# Side-chain replacements in a minibinder against a Burkholderia thioesterase

The target was a thioesterase from the Burkholderia cepacia complex.

Target sequence: MGFSLGKSSWTEIDDELIGEFASCVNGGAASNVESAAHVRGERMLHAQRSLIVSLMISALDELYLLEDTVDGVYYGIDNLRFLAQVPTHASVRATATLARLDAVQGAWQIVLECEMECDAITGSVMSAELLYRFSTLQQARLNTLALCSTS

Starting minibinder sequence: MEEFRRALAEFRRNPTPETMGRALELLERVLAEGLRDDPDVLEFVRYLFEIAEAFDARVRRRRGEPN

A model of the two together, with the target as the first chain:
């Protein structure tokens, strides 16, 4: 069995997507917009990093589907590297490799080695390890009862 | 680690892609120092994943809209 989960679709980073992401970060409540600083190049530098990390996480939905599972969460990140800036209006996609699968009490834990690439740049623009945990439906019921006794 | 906590505080006060990105830049250094399990790091990482989950619905809508 291969270790690779494949590659996501390309996503163009346009102004509409940037605005939608900002709304998610602000929780919608602070989107009353002031933002002279948000118009400048400084906004592009740091805002790209948060957007690209979030796109990487989102792209994993395209790469694998875990049926009959519940309570799946990403609970950690390690080895995060920002390797290059992404040009304006470039497209990005994620790749992921299943590096490790562990059984833990009441759940499964996986480590995904992930990279983002950009159509305008050779090589990866970002890489990270994402830690994901999930349970089966049967385990989730048992975990609810056990949690009351182990906390 | 002081710099990361300062960036995290700014992000909490003013949550924008820019302040999140500043915290993420410092997180790269903190993780390289082996501090993944620091409570402030874990809290930020949990919030990062919560934002990504909310954003995922918007990304999926773009991929799934034929028009």
């Amino acid at each position: 069995m291969g270790f690779s989960l494949g590659k996501s679709s390309w996503t163009e980073i346009d102004d509409e997507l940037i605005g939608e992401f900002a709304s998610c970060v602000n929780g919608g409540a602070a989107s009353n917009v002031e933002s002279a600083a948000h118009v400048r190049g400084e906004r592009m530098l740091h805002a790209q990093r948060s957007l690209i990390v979030s796109l990487m996480i989102s792209a994993l939905d395209e790469l694998y589907l875990l049926e009959d599972t519940v309570d799946g969460v990403y609970y950690g990140i390690d080895n995060l590297r920002f390797l290059a800036q992404v040009p304006t209006h470039a497209s990005v996609r994620a790749t992921a490799t299943l590096a490790r699968l562990d059984a833990v009490q009441g759940a499964w834990q996986i480590v995904l080695e992930c990279e983002m690439e950009c159509d305008a740049i050779t090589g990866s623009v970002m890489s990270a390890e994402l830690l994901y945990r999930f349970s089966t439906l049967q385990q989730a019921r048992l975990n609810t009862l056990a949690l009351c006794s182990t906390s | 680690m002081e710099e990361f906590r300062r960036a995290l505080a700014e992000f909490r006060r003013n949550p924008t892609p820019e302040t999140m990105g500043r915290a993420l830049e410092l997180l790269e250094r903190v993780l390289a120092e082996g501090l993944r399990d620091d409570p402030d790091v874990l809290e930020f990482v949990r919030y990062l994943f919560e934002i990504a989950e909310a954003f995922d619905a918007r990304v999926r809508r773009r991929r799934g809209e034929p028009n």

Every structure and outcome here was predicted by computer, and none was tested in the laboratory.

## Trial 1: R36A and A54L

Together, R36A and A54L were expected to leave affinity essentially unchanged. The binder's loop residue Arg36 had formed a salt bridge with target Asp78, which alanine could only graze. In binder helix 3, Leu54 rested more fully against target Cys24 than alanine had. Either the salt bridge mattered little or the added packing offset its loss. The starting design remained the running best.

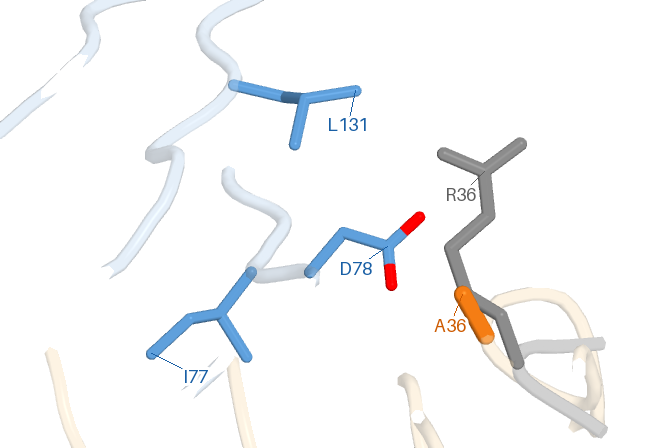
R36A beside target Ile77, Asp78 and Leu131, with the old side chain gray, the new one orange and target residues blue. These views use one predicted model apiece and draw its polar contacts as dashes; a bond that most other predictions lack is treated as absent in the text.

## Trial 2: L35Y and V45L

The pair L35Y and V45L made no appreciable difference to predicted affinity and was dropped. Binder loop position 35 had no lasting contact with the target as either residue. In helix 3, Val45 had lain against Gly76 and Ile77 of a target strand, whereas leucine only brushed Ile77. Elsewhere, binder Phe11 reached target Val25, while binder Glu28 lost its hydrogen bond to the target's Phe82 backbone.

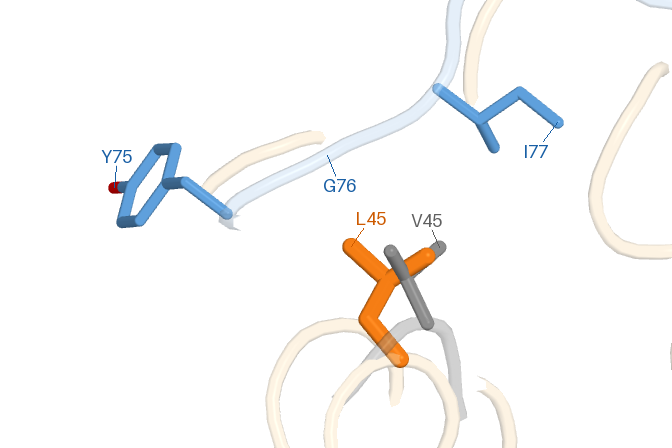
V45L near target Tyr75, Gly76 and Ile77.

## Trial 3: E25G and L27F

With E25G and L27F, both in binder helix 2, expected affinity held steady. Glycine gave up the salt bridge from Glu25 to target Arg49. Phenylalanine settled against target Ile77 and Leu80, which Leu27 had scarcely reached, so added hydrophobic contact may have balanced the lost charge pair. Neither replacement was kept.

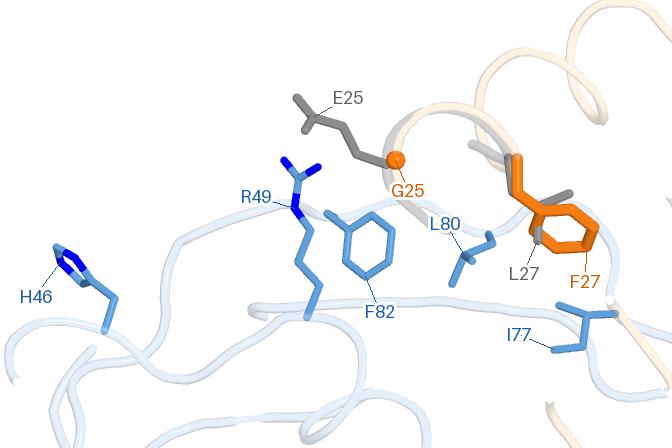
E25G and L27F with target Arg49, Ile77, Leu80 and Phe82.

## Trial 4: E25D and Y47E

Affinity was predicted to stay about level after E25D and Y47E, and the running best stood. Although shorter than glutamate, the binder's Asp25 preserved the salt bridge to target Arg49 and added a hydrogen bond to target His46. Either acid apparently suited this spot. Binder position 47, in helix 3, did not engage the target before or after.

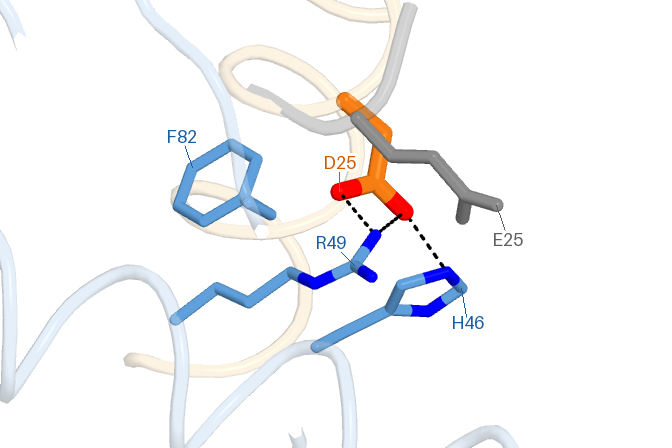
E25D beside target His46, Arg49 and Phe82.

## Trial 5: P17I, E28W and F55Q

The combination of P17I, E28W and F55Q was expected to reduce affinity sharply and was discarded. The variant could not be placed reliably on the target, so only its former contacts offered clues.

In binder helix 2, Pro17 had nestled against target Phe21, Ala22, Val25 and Ala47, and Glu28 had hydrogen-bonded to the target's Phe82 backbone. In helix 3, Phe55 had covered target Leu17, Phe21, Cys24, Leu51, Ser54 and Leu55. Polar glutamine plausibly matched that largely hydrophobic patch poorly, but any of the replacements could have contributed.

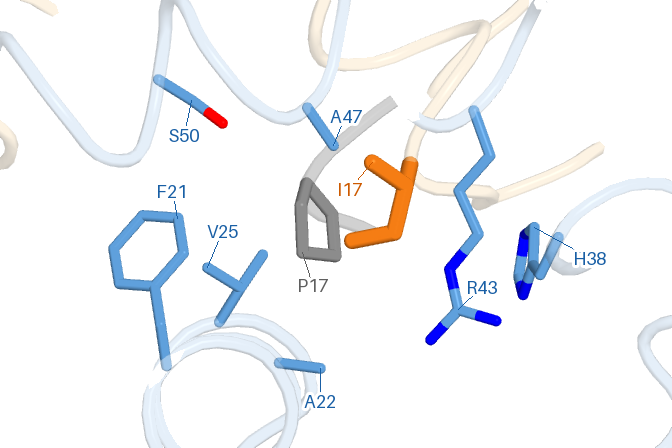
P17I, with the variant laid onto the earlier design's pose, near target Phe21, Ala22, Val25 and Ser50.

## Trial 6: R36L and R62M

Introducing R36L and R62M had little effect on expected affinity, and neither was carried forward. Binder Leu36 still touched target Asp78 but could not pair with its charge. In helix 3, Met62 exchanged arginine's salt bridge to target Asp14 and contact with Leu17 for packing against target Glu16 and Glu20. Uncharged side chains thus seemed acceptable at both positions.

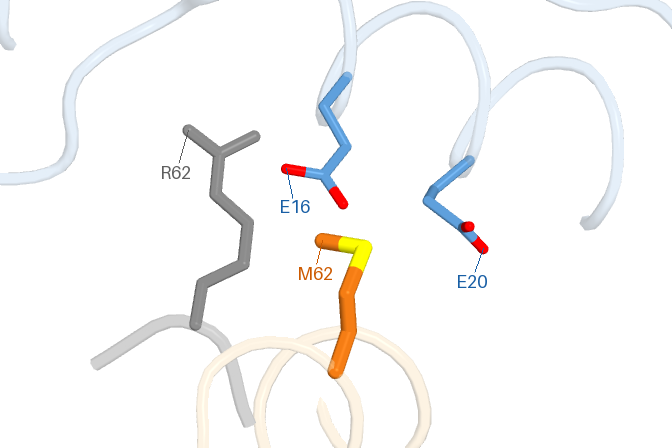
R62M near target Glu16 and Glu20, with the old binder laid onto the new pose.

## Trial 7: F49R and F55P

F49R and F55P, both in binder helix 3, were expected to reduce affinity drastically, leaving the running best in place. No dependable model of the complex emerged. Phe49 had rested on target Ile57, Tyr74, Gly76 and Leu130, a mostly nonpolar surface ill suited to a charge. Proline removed the Phe55 ring from its own patch and, lacking a backbone NH, may also have distorted the helix. These effects could not be separated.

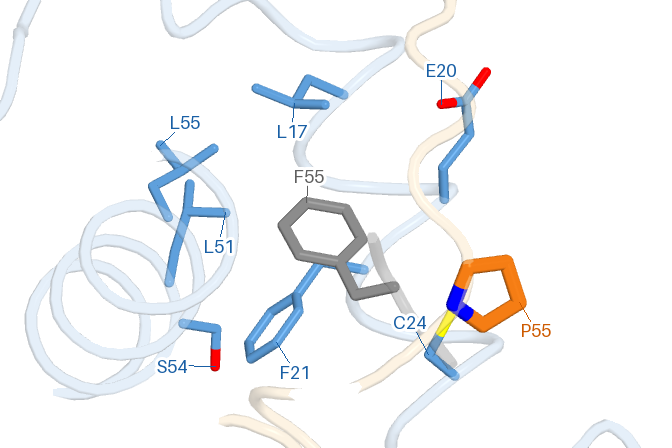
F55P, with the variant laid onto the earlier design's pose, among target Leu17, Phe21, Cys24, Leu51 and Leu55.

## Trial 8: F49W and A54E

Predicted affinity hardly moved with F49W and A54E, which were not retained. The binder's larger Trp49 stayed against target Ile57 but traded Tyr74, Gly76 and Leu130 for Tyr75 and Tyr132. The site apparently accommodated another aromatic ring in a shifted position. Binder Glu54 leaned on target Cys24, as leucine had in trial 1, again without an overall gain.

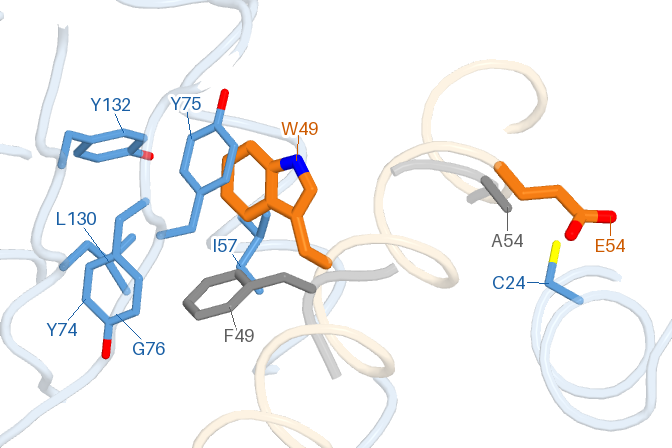
F49W and A54E with target Cys24, Ile57, Tyr74, Tyr75 and Tyr132.

## Trial 9: D40E, V45L and R58V

D40E, V45L and R58V, all in binder helix 3, were expected to enhance affinity, and the variant became the running best. Position 40 made no persistent target contact, and Leu45 kept valine's contacts with target Gly76 and Ile77. Val58 still touched target Glu20, but lost arginine's hydrogen bond to that residue's backbone and its contact with Cys24.

Nearby, binder Phe49 gained target Ile77 and binder Ile51 gained target Cys24, suggesting a better-seated helix. No single replacement could be credited, and V45L had brought no gain with a different partner in trial 2.

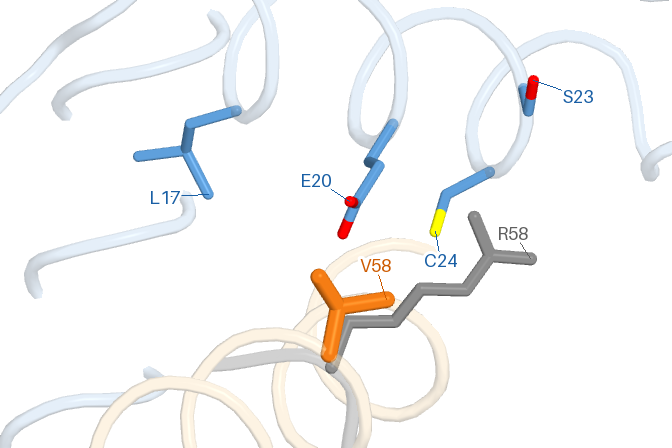
R58V near target Leu17, Glu20, Ser23 and Cys24.

## Trial 10: L8F and L48V

Adding L8F and L48V was expected to enhance affinity further, so both joined the running best. Their own contacts did not explain why. Position 8, in binder helix 1, stayed clear of the target, and in helix 3 the smaller Val48 only skimmed target Val53 and Ile57, against which leucine had packed. The binder may have settled differently, since its Glu28 gained a salt bridge to target Arg81 and its Arg36 reached target Leu131.

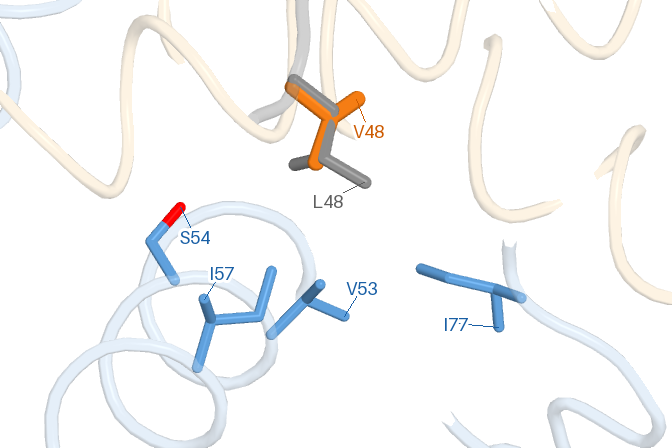
L48V beside target Val53, Ser54, Ile57 and Ile77.

## Trial 11: R22Q, L24F and L27P

Three replacements in binder helix 2, R22Q, L24F and L27P, were expected to reduce affinity and were set aside. Gln22 lost arginine's contact with target His46. Phe24 kept leucine's contacts with target Ser50, Val53 and Phe82 and added Leu80, while Pro27 lost a faint touch on that same Leu80. A proline within the helix was a plausible cause, though it was not tested alone.

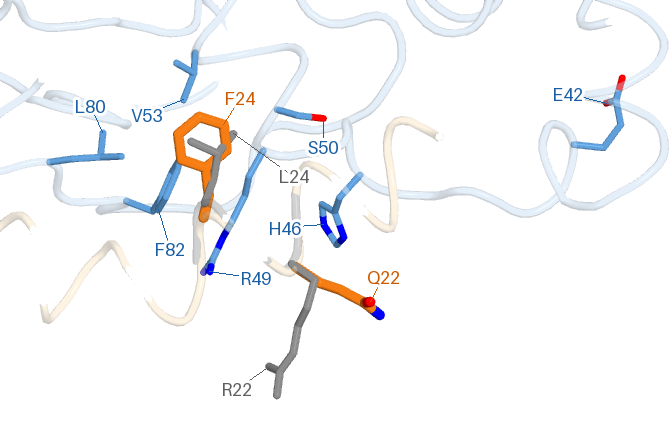
L24F and R22Q with target His46, Ser50, Val53, Leu80 and Phe82.

## Trial 12: E25D, L42V and F49Y

E25D, L42V and F49Y together were expected to reduce affinity, and the running best was unchanged. Binder Asp25 kept the salt bridge to target Arg49 but not the hydrogen bond that Glu25 by then made to His46. In helix 3, Val42 lost leucine's contact with target Tyr75, as did the hydrogen bond from binder Asp37. Tyr49 hydrogen-bonded to the target's Gly76 backbone but left Leu130.

Since E25D had been tolerated in trial 4, a looser fit along the target strand seemed the likelier explanation.

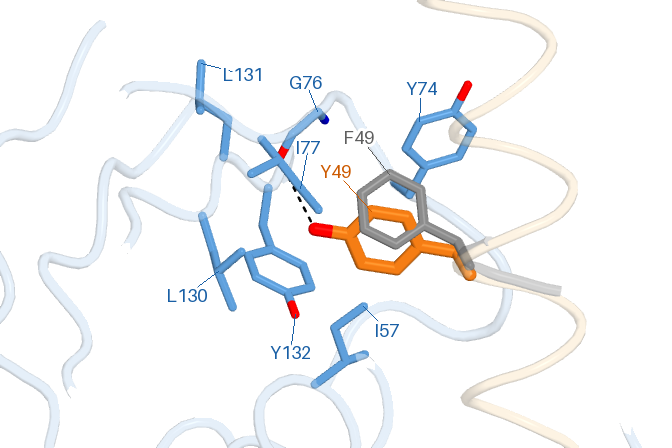
F49Y among target Ile57, Tyr74, Gly76, Ile77 and Leu130.

## Trial 13: P17M and F55H

For P17M and F55H, the prediction was roughly equal affinity, and the pair was not adopted. Binder Met17 preserved the backbone hydrogen bond to target Ser50, stayed against Phe21 and Ala22, and reached Ile18 and Val39 in place of Val25. Binder His55 lost target Leu51, Ser54 and Leu55, but remained against Leu17, Phe21 and Cys24 and hydrogen-bonded to the Leu17 backbone. Its flat ring may have preserved packing that glutamine and proline could not, although the accompanying replacements differed.

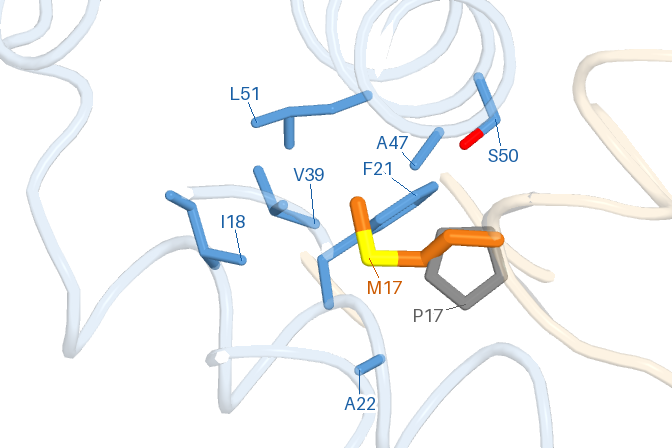
P17M near target Ile18, Phe21, Ala22, Val39 and Ser50.

## Trial 14: E28Y and R62E

The variant carrying E28Y and R62E was expected to reduce affinity relative to the running best and was dropped. Binder Tyr28 lost glutamate's salt bridge to target Arg81 and hydrogen bond to the Phe82 backbone, retaining only a glancing contact with Leu80. Binder Glu62 gave up arginine's bonds to target Asp14 and the Glu12 backbone, and sat near the acidic Glu16 and Glu20. Because methionine had been tolerated there, repulsion and the losses at position 28 were more plausible causes than arginine's absence alone.

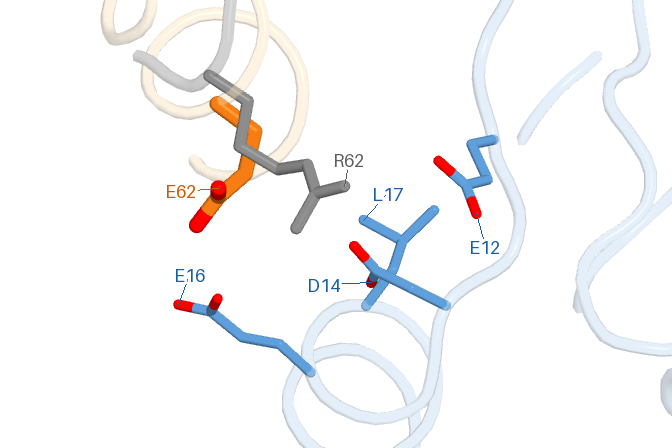
R62E near target Glu12, Asp14, Glu16 and Leu17.

## Trial 15: R5F and L26A

R5F in binder helix 1 and L26A in helix 2 were expected to enhance affinity, giving a new running best. Neither position held a contact with the target before or after, so the effect was presumably indirect, perhaps through the binder's own fold. Helix 2 did change its contacts: binder Glu25 came to lie against target Arg49 and Phe82, while binder Glu18 and Arg22 parted from target Arg43 and His46, respectively.

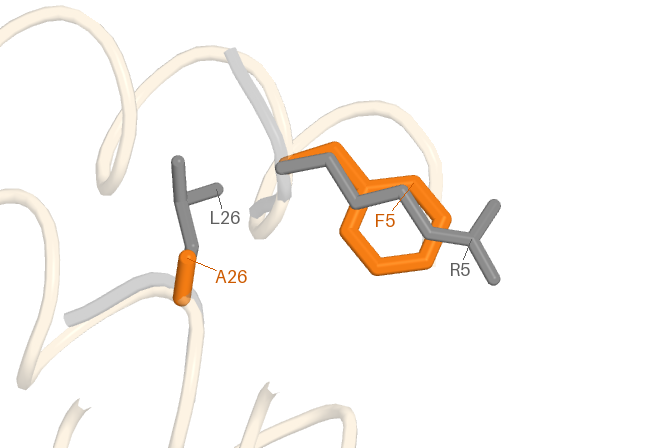
R5F and L26A, with no target residue close enough to be drawn.

## Trial 16: E18K and V59F

With E18K and V59F, the changes were expected to reduce affinity greatly, and both were rejected. In binder helix 2, Glu18 had just brushed target Gln48, whereas lysine lay against His46 and brought a positive charge near Arg43. In helix 3, the bulky Phe59 pressed on target Thr11 and Leu55, where valine had lightly touched Leu55 and Ser58. Binder Arg62 also lost its hydrogen bond to the target's Glu12 backbone. Repulsion, crowding or both could have been responsible.

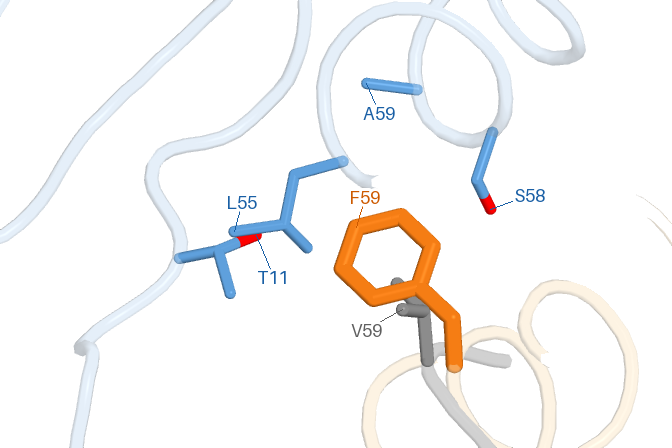
V59F beside target Thr11, Leu55, Ser58 and Ala59.

## Trial 17: E18N and M20E

E18N and M20E left expected affinity much as it was and were not kept. Binder Asn18 grazed target Gln48 just as glutamate had, suggesting that no negative charge was needed there. Nearby in helix 2, Glu20 retained methionine's contact with target Ser50 but lost Phe21 and Val25. Binder Ile51 picked up target Phe21, which may have compensated.

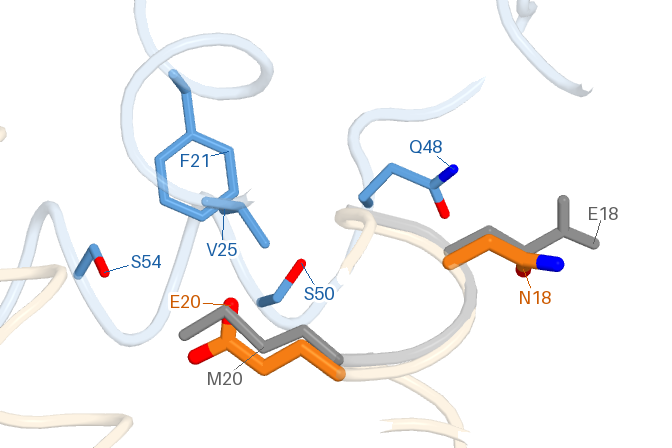
M20E and E18N with target Phe21, Val25, Gln48 and Ser50.

## The final design and what the target favored

The best design overall came from trial 15 and carried R5F, L8F, L26A, D40E, V45L, L48V and R58V. It had a confidently modelled interface and was expected to bind far more tightly than the start.

Final sequence: MEEFFRAFAEFRRNPTPETMGRALEALERVLAEGLRDDPEVLEFLRYVFEIAEAFDAVVRRRRGEPN

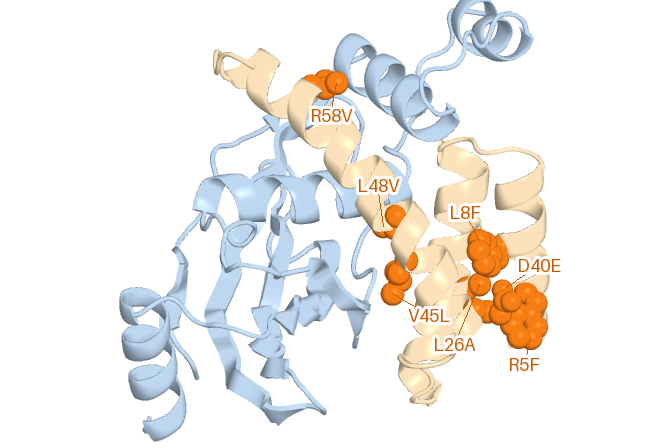
The final complex, with the target pale blue, the binder pale orange and side chains that differ from the start as orange spheres.

The predictions favored rings at binder positions 49 and 55. Phe49 joined Leu42 and Leu45 along the target's Tyr74 to Ile77 strand, while Phe55 covered the helical patch around target Leu17, Phe21 and Leu51. Tryptophan at 49 and histidine at 55 were tolerated. Nonpolar binder residues Pro17, Met20 and Ile51 gathered around target Val25, and binder Leu24 met target Val53 and Phe82.

Charged contacts appeared more negotiable. The favored design paired its Glu25 with target Arg49, Arg36 with Asp78 and Arg62 with Asp14, yet each could be lost in some combination at little predicted cost. Binder Glu28 hydrogen-bonded to the target's Phe82 backbone, and both variants with an aromatic residue there fared worse. Gains came with modest helix 3 changes and replacements away from the contact surface.

The predictions argued against proline at binder positions 27 and 55, arginine at 49, glutamine at 55, bulk at 59, and like-charge pairings from lysine at 18 or glutamate at 62. Each warning remained an inference from replacements made in combination.